# Mutations in a nanobody against a DUF1934 protein

Target, a DUF1934 domain-containing protein from Erysipelotrichaceae: MHQHLYTKESQDLYVGEATYDIYDDYEQISYQELDGAKVTLRVYDDHAQIERVGDVHSILTFKENDDTTNLIKSEYGDMNIDLFTHLYRKSDNQVIIAYDVLQSHEHDGFKITFTMKGDLNEYN

Starting nanobody: EVQLVESGGGLVQPGRSLTLSCAASGFIFTTTPFGWYRQAPGKQRELVAAILVRWTNYADSVKGRFTISRDNAKNSIYLQMNSLRPEDTALYYCAAIHPFTDEHYWGQGTQVTVSS

Predicted complex (target, then binder):
């Protein structure tokens, strides 16, 4: 499982085992980072959701060509960020999300790629 | 690694204004939450203001008087402090939480003293 942050350079955030589950409306990929935070990717037909539960608890929703308001919880309080998703694509072994974090006069672009290798055991 | 360096503290009279700056260096995400804390002598450190992108949060004691802001081009976070009171006297710290690893970062602090 690979997640790439794109502002200037790509960076792998996680490579390891993941759990794959199938539900009526979405597929779920989940894994635990070495520091104990749990990441859950929910893959719907028309959007994706990435939840990370650590000291910072975030729930990010990505709907292609749309704005979303997303909750971030931390010791600094509950805060929101606004995202615009340029691209949401899913295939047999990949989910690709390209999005901007919205600002008043500029924005930063990001690209996240989840790559799944292996069969129903969800290895990366 | 992330480093935070505060500046702009000093001695000011009640009712005056002061701007604190926090220069951030190292790898910073736009989604990194930043905060200003303060600690008065004999008191616990308290969160004064926080910012994530454009969303802000303030302690009740400073609402309407303090404004946090961020300049991404300069990797800097600011605390504009207006209508200063003697009870605002404290050591002010810039802080951040890494949004993907939960690592906490702290500056060394800058002293603000409000006195006649």
């Amino acid at each position: 499982m690979h997640q790439h942050l794109y502002t200037k350079e790509s960076q792998d955030l996680y490579v390891g085992e993941a759990t794959y589950d199938i539900y009526d409306d979405y597929e779920q990929i989940s894994y635990q980072e070495l520091d104990g935070a749990k990441v859950t990717l929910r893959v719907y037909d028309d959007h994706a959701q990435i939840e990370r539960v650590g000291d910072v608890h975030s729930i990010l929703t990505f709907k292609e060509n749309d704005d979303t308001t997303n909750l971030i919880k931390s010791e600094y309080g509950d805060m929101n960020i606004d995202l615009f998703t340029h691209l949401y694509r899913k295939s047999d072994n990949q989910v690709i999300i390209a999005y901007d974090v919205l600002q008043s006069h500029e924005h930063d672009g990001f690209k996240i790629t989840f790559t799944m290798k292996g069969d129903l055991n969800e290895y990366n | 690694e992330v480093q935070l360096v505060e500046s702009g503290g000093g001695l000011v009279q009640p009712g005056r204004s002061l701007t604190l700056s926090c220069a951030a260096s190292g790898f910073i995400f736009t989604t990194t939450p930043f905060g200003w804390y303060r600690q008065a002598p004999g008191k616990q450190r308290e969160l004064v203001a926080a910012i994530l992108v454009r969303w802000t949060n303030y302690a009740d004691s400073v609402k309407g008087r303090f404004t946090i802001s961020r300049d991404n081009a300069k990797n800097s976070i600011y605390l504009q402090m207006n209508s200063l009171r003697p009870e605002d006297t404290a050591l002010y710290y810039c802080a951040a939480i890494h949004p993907f690893t939960d690592e906490h970062y702290w500056g060394q602090g800058t002293q603000v003293t409000v006195s006649s």

The site on the target combines nonpolar strand residues, including I72, M79, I81, V101 and F110, with loops carrying V56, E75, Y76 and Q103. It also takes in the charged D35, R52 and D55.

All structures and outcomes here come from a structural model and, however plausible, have not been checked by measurement. Numbering is sequential along each chain, not by an antibody scheme. Mutations are always in the binder, and each mutant is compared with the parent sequence, the best design up to that point.

## D to Y at position 102

D to Y at position 102 — predicted call: worse. In CDR3, D102 forms a salt bridge with target R52 and hydrogen-bonds to the backbone of target D55 and V56, despite the nearby negative charge of D55. Tyrosine removes the carboxylate and adds bulk, either of which could disrupt this arrangement. The mutant cannot be placed reliably on the target, and D102 stays.

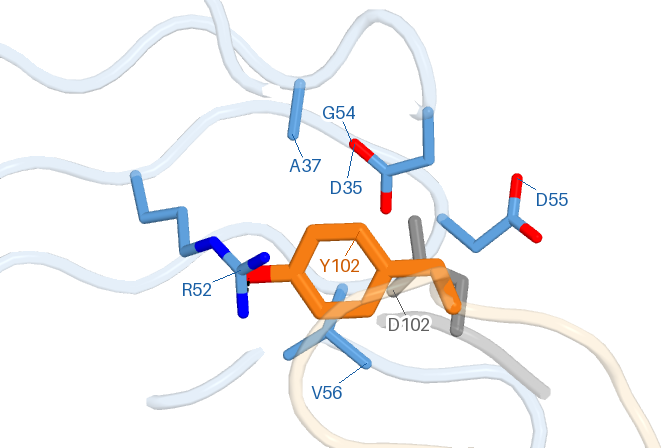
D to Y at position 102, with the old side chain gray, the new one orange, and target residues including R52, D55 and V56 blue. The close-ups each come from a single predicted structure, whose polar contacts are dashed; the discussion ignores those that don't recur across predictions.

## H to V at position 98

When it comes to H to V at position 98, predicted binding gets worse. H98 in CDR3 only grazes target V56, yet the valine mutant has no dependable binding geometry. The contacts do not explain this, though a branched side chain might alter the loop's shape. H98 is retained.

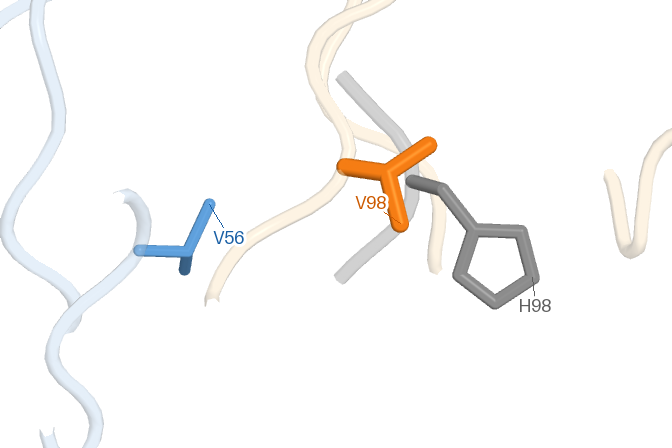
H to V at position 98 beside target V56, with the mutant laid onto the parent's pose.

## P to I at position 99

Scored the mutant with P to I at position 99; predicted verdict beneficial. The CDR3 proline only brushes target R52 and V56, whereas isoleucine rests against target V56 and I72, probably covering this nonpolar patch better. Binder F100 also gains contact with target L60, while binder F29 and V53 lose target L5 and V101, respectively. This becomes the parent sequence.

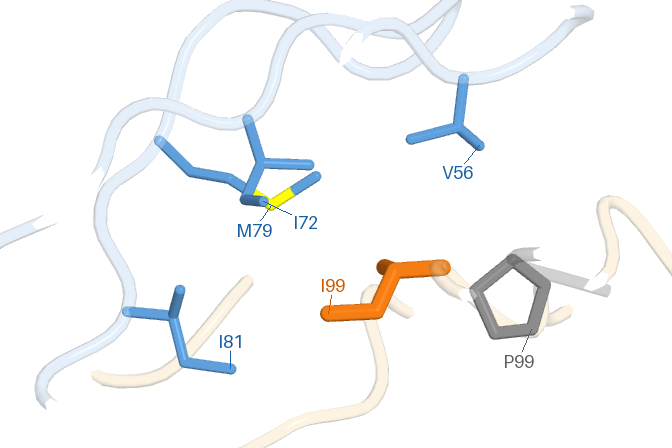
P to I at position 99, with target V56, I72, M79 and I81.

## L to E at position 52, I to V at 97, I to L at 99

After these three mutations, the computed affinity is much lower. In the parent, CDR2 residue L52 meets target M79, while CDR3 residues I97 and I99 together cover target V56, I72 and Y76. The mutant's placement is uncertain. A charge beside methionine, a shorter side chain and altered branching could each spoil the packing, but their effects cannot be separated. None is kept.

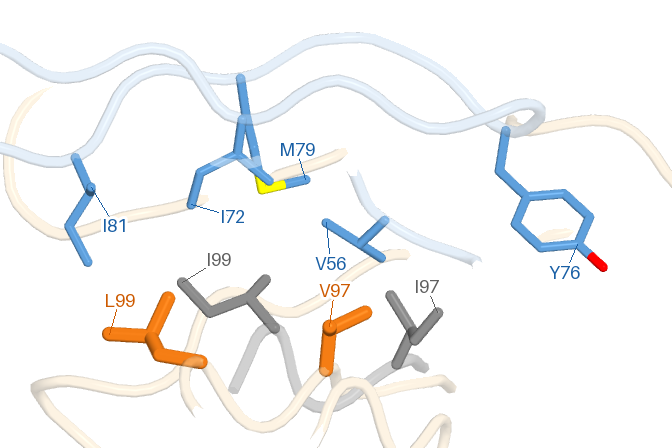
I to L at position 99 and I to V at 97, with target V56, I72 and Y76.

## D to N at position 102

D to N at position 102 — predicted call: far worse. Asparagine is close to aspartate in size and should relieve repulsion from target D35 and D55, yet no convincing complex emerges. Together with the tyrosine result, this suggests that the carboxylate itself matters, pairing with target R52 and accepting backbone hydrogen bonds. The parent sequence stands.

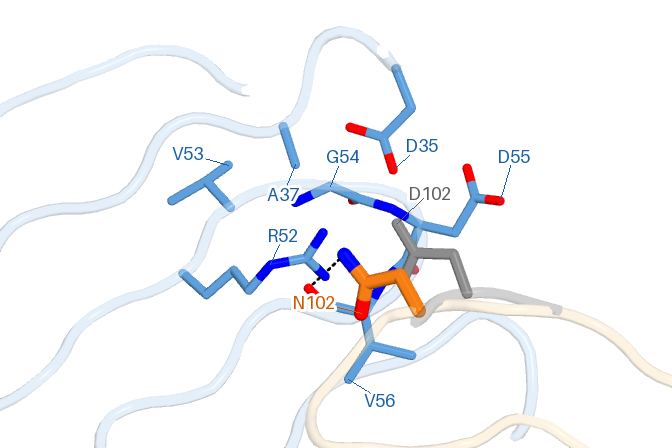
D to N at position 102, with target D35, R52, D55 and V56.

## T to S at position 30

With T to S at position 30, modelled binding gets better. In the current parent, this CDR1 threonine lies against target S104, while serine contacts target V101 instead. Dropping the methyl group while keeping the hydroxyl may let the loop settle more comfortably on the strand. S30 is carried forward.

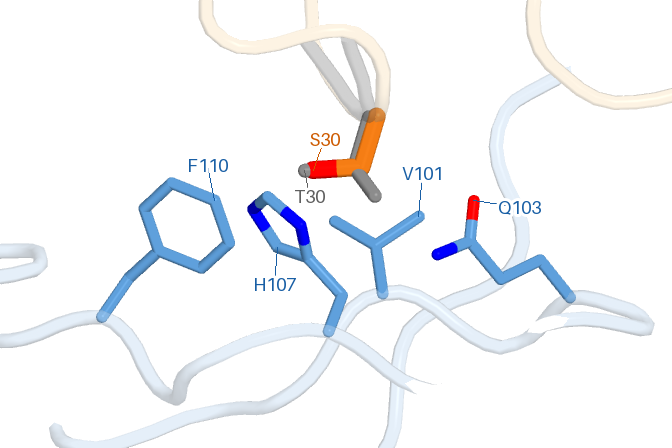
T to S at position 30 near target V101, Q103 and F110, with the old binder laid onto the new pose.

## T to R at position 101

Scored the mutant with T to R at position 101; predicted verdict strongly detrimental. T101 in CDR3 makes only glancing contact with target D35 and R52, and the arginine mutant finds no trustworthy fit. A long, positive side chain might repel target R52 or disturb its salt bridge with binder D102. T101 stays.

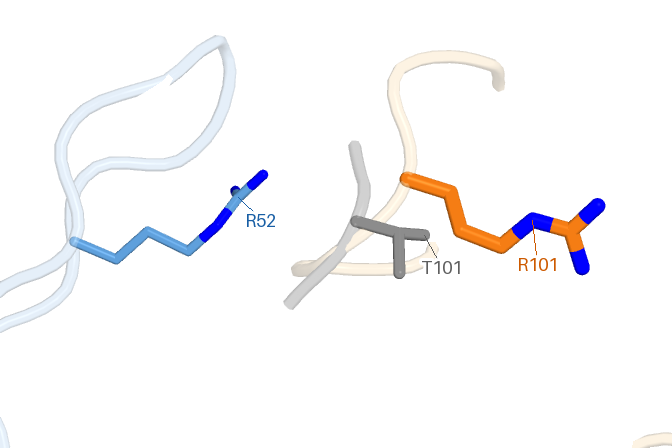
T to R at position 101 beside target R52, overlaid on the parent's pose.

## I to Y at position 99

After I to Y at position 99, the expected affinity is lower. The tyrosine keeps contact with target I72, trades target V56 for I81, and hydrogen-bonds to the target's Y99 and, through backbone, S58. Binder F100 gains contacts too. However, binder S30 loses target V101, and binder D102 loses its contact with target G54 and its bond to the V56 backbone. The ring may gain its contacts by displacing more valuable ones, and I99 remains.

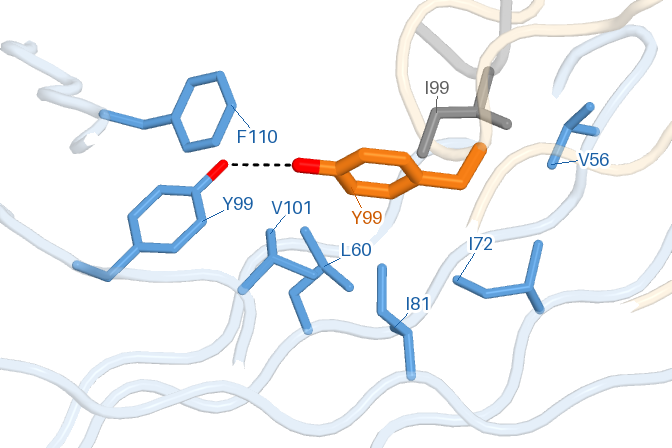
I to Y at position 99, with target V56, I72, I81 and Y99.

## H to T at position 104

H to T at position 104 — predicted call: far worse. H104 in CDR3 hydrogen-bonds to target E75 and lies against both E75 and Y76. Threonine is probably too short to stand in for the ring, although the mutant's structure is too uncertain to show this. Histidine is kept.

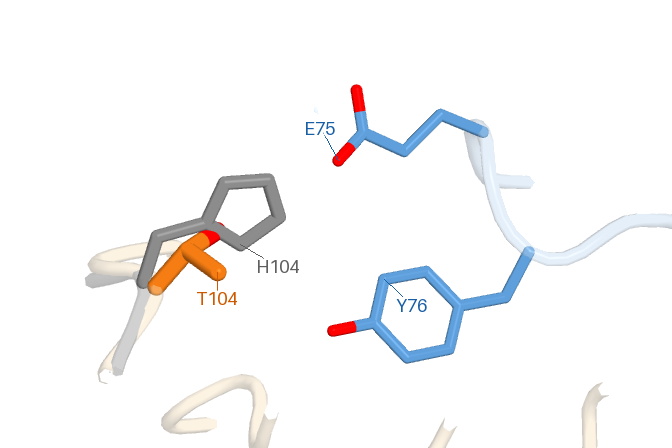
H to T at position 104 near target E75 and Y76, overlaid on the parent's pose.

## V to T at position 53

As for V to T at position 53, predicted binding stays about where it was. Both side chains contact target Q103 from CDR2, and binder L52 picks up target I81 in the mutant. Their similar shapes seem to matter more here than their different polarity. The parent sequence keeps V53.

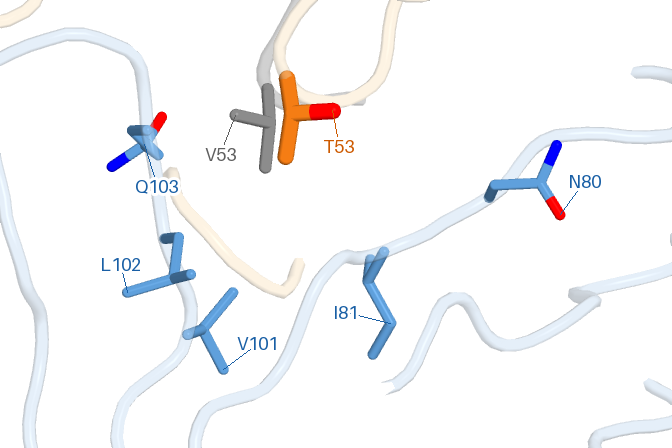
V to T at position 53, with target I81, V101 and Q103.

## R to F at position 54, N to L at 57, D to V at 102

Scored this triple mutant; predicted verdict strongly detrimental. In the parent's CDR2, R54 forms a salt bridge with target D82, and N57 bonds to the backbone of target Y76 and D78. Nonpolar replacements can supply neither these bonds nor those of binder D102, and no reliable complex is found. Earlier mutants make position 102 a plausible culprit, but its share is not isolated here. All three are dropped.

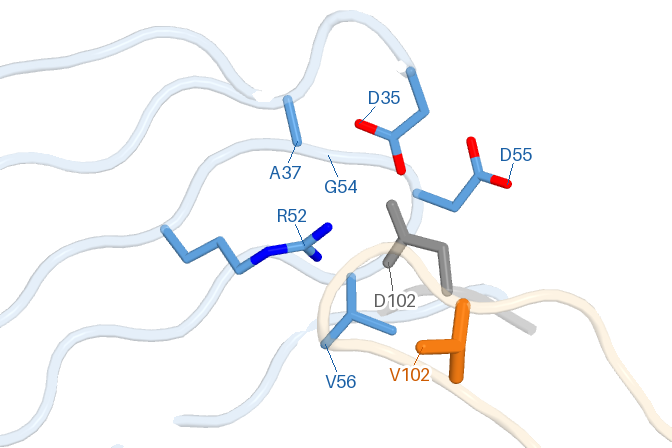
D to V at position 102 near target R52, D55 and V56, overlaid on the parent's pose.

## A to G at position 96

After A to G at position 96, the computed affinity is about the same. This CDR3 residue hydrogen-bonds to target Y76 through its backbone, which glycine does too. Elsewhere, binder I28 and T31 lose target F110, while binder T31 and L52 gain target I81 and I72, respectively, perhaps an even trade. A96 stays.

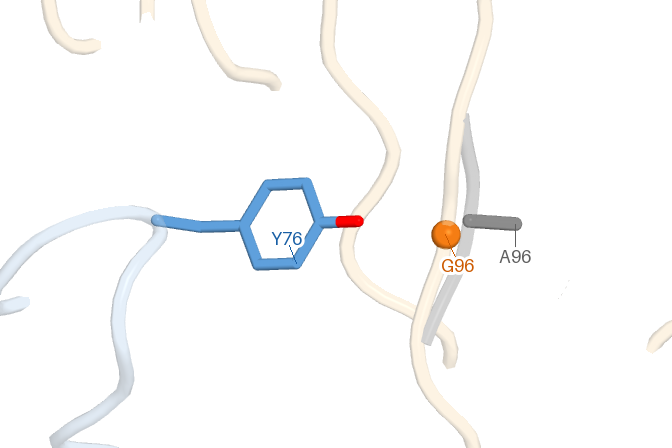
A to G at position 96, with target Y76.

## L to K at position 52

L to K at position 52 — predicted call: far worse. Leucine sits against target M79, and with lysine the binder has no well-defined placement. Burying a charge on this nonpolar surface is the likely cost, which would also fit the earlier triple mutant with glutamate here. L52 is retained.

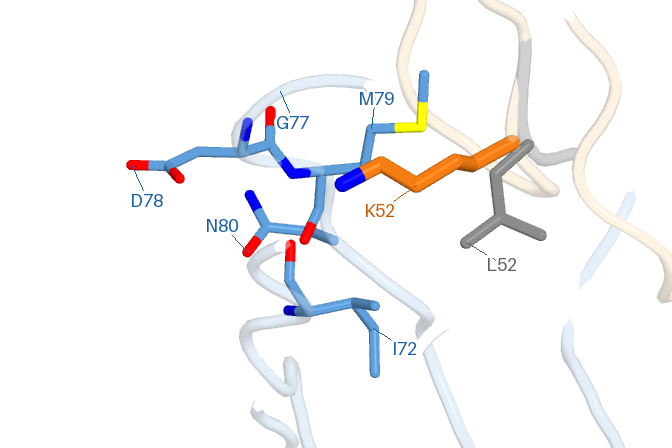
L to K at position 52 near target I72 and M79, overlaid on the parent's pose.

## W to S at position 55

When it comes to W to S at position 55, modelled binding gets better. The CDR2 tryptophan leans on target M79 and N80 and hydrogen-bonds to the N80 backbone. Serine preserves that bond and the M79 contact, so the large ring appears unnecessary. Binder H104 also gains a hydrogen bond to target D55. This becomes the parent sequence.

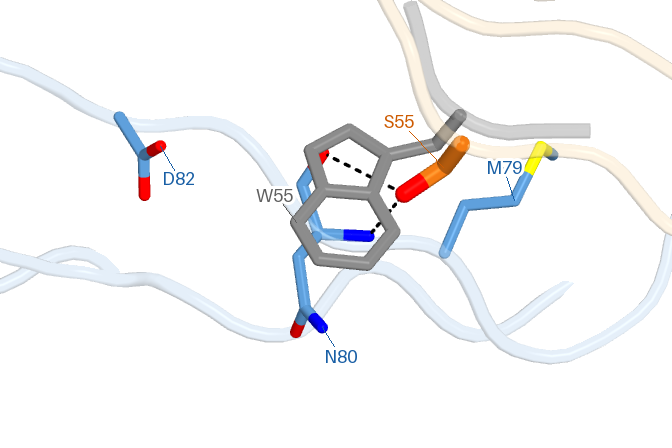
W to S at position 55, with target M79, N80 and D82.

## S to F at position 55

Scored the mutant with S to F at position 55; predicted verdict detrimental. Phenylalanine touches target M79 and N80 but lacks the hydrogen bond to the N80 backbone that both serine and tryptophan make. That loss may outweigh the new contacts from binder I28 and S30 to target D108, and from binder L52 to target I81. S55 stays.

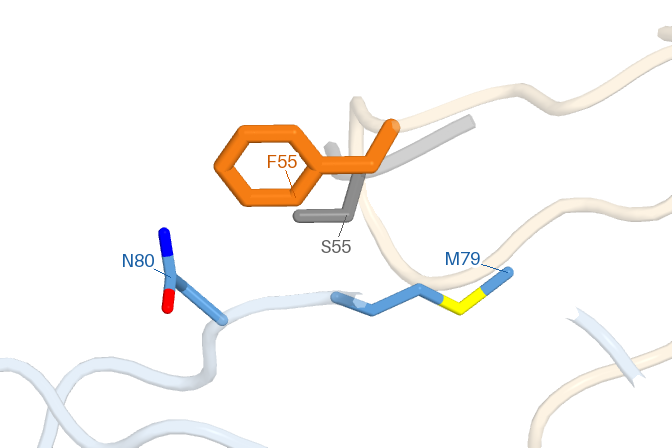
S to F at position 55, with target M79 and N80.

## P to I at position 33, R to G at 54, H to N at 98

After these three mutations, the predicted affinity is higher. In CDR1, I33 keeps proline's contact with target Y76 and also reaches M79. In CDR2, glycine gives up arginine's hydrogen bond to target Q103 and has no lasting contact. In CDR3, N98 skims target V56 just as histidine does.

Elsewhere, binder R70 and S30 gain hydrogen bonds to target Q103 and D108, respectively, while binder I28 loses target F110 and binder H104 loses its bond to target D55. Fuller packing by I33 is one possible explanation, but no single mutation can be credited. All three are carried forward.

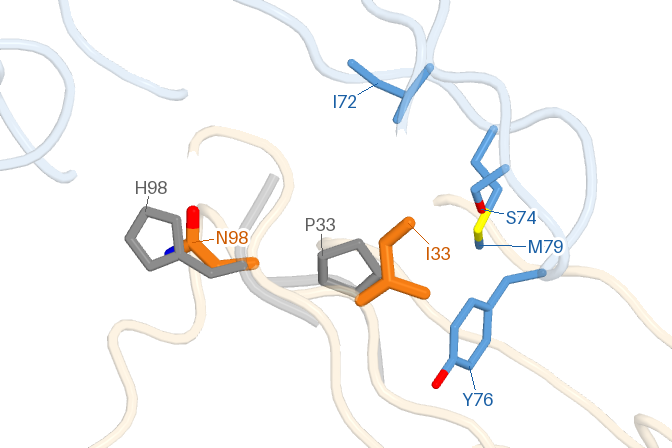
P to I at position 33 and H to N at 98, with target I72, Y76 and M79.

## The resulting design

The best design overall carries S30, I33, G54, S55, N98 and I99. It is predicted to bind far better than the start, and its interface is modelled with confidence.

Final sequence: EVQLVESGGGLVQPGRSLTLSCAASGFIFSTTIFGWYRQAPGKQRELVAAILVGSTNYADSVKGRFTISRDNAKNSIYLQMNSLRPEDTALYYCAAINIFTDEHYWGQGTQVTVSS

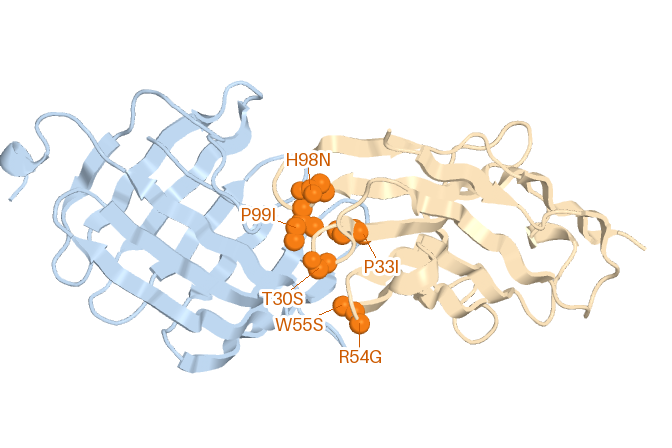
The whole final complex, with the target pale blue, the binder pale orange, and side chains that differ from the start as orange spheres.

## What this target wants from a binder

The predictions favor a nonpolar center, with binder L52, I97 and I99 covering target V56, I72, Y76, M79 and I81. At position 99, isoleucine does better than proline or tyrosine. Binder I33 extends this surface, though it is tested only alongside other mutations.

Around that center, they favor specific polar side chains on the binder: aspartate at 102 for target R52 and the nearby backbone, histidine at 104 against the target's Y76 loop, and a small hydrogen-bond donor at 55 for the backbone of target N80. Serine is preferred to threonine at 30, while threonine at 53 and glycine at 96 make little difference.

The changes to avoid, by these predictions, are removing the carboxylate at 102, putting a charge at 52, and introducing arginine at 101, threonine at 104, valine at 98 or phenylalanine at 55. Extra contacts from a larger ring do not appear to pay when an existing hydrogen bond is lost.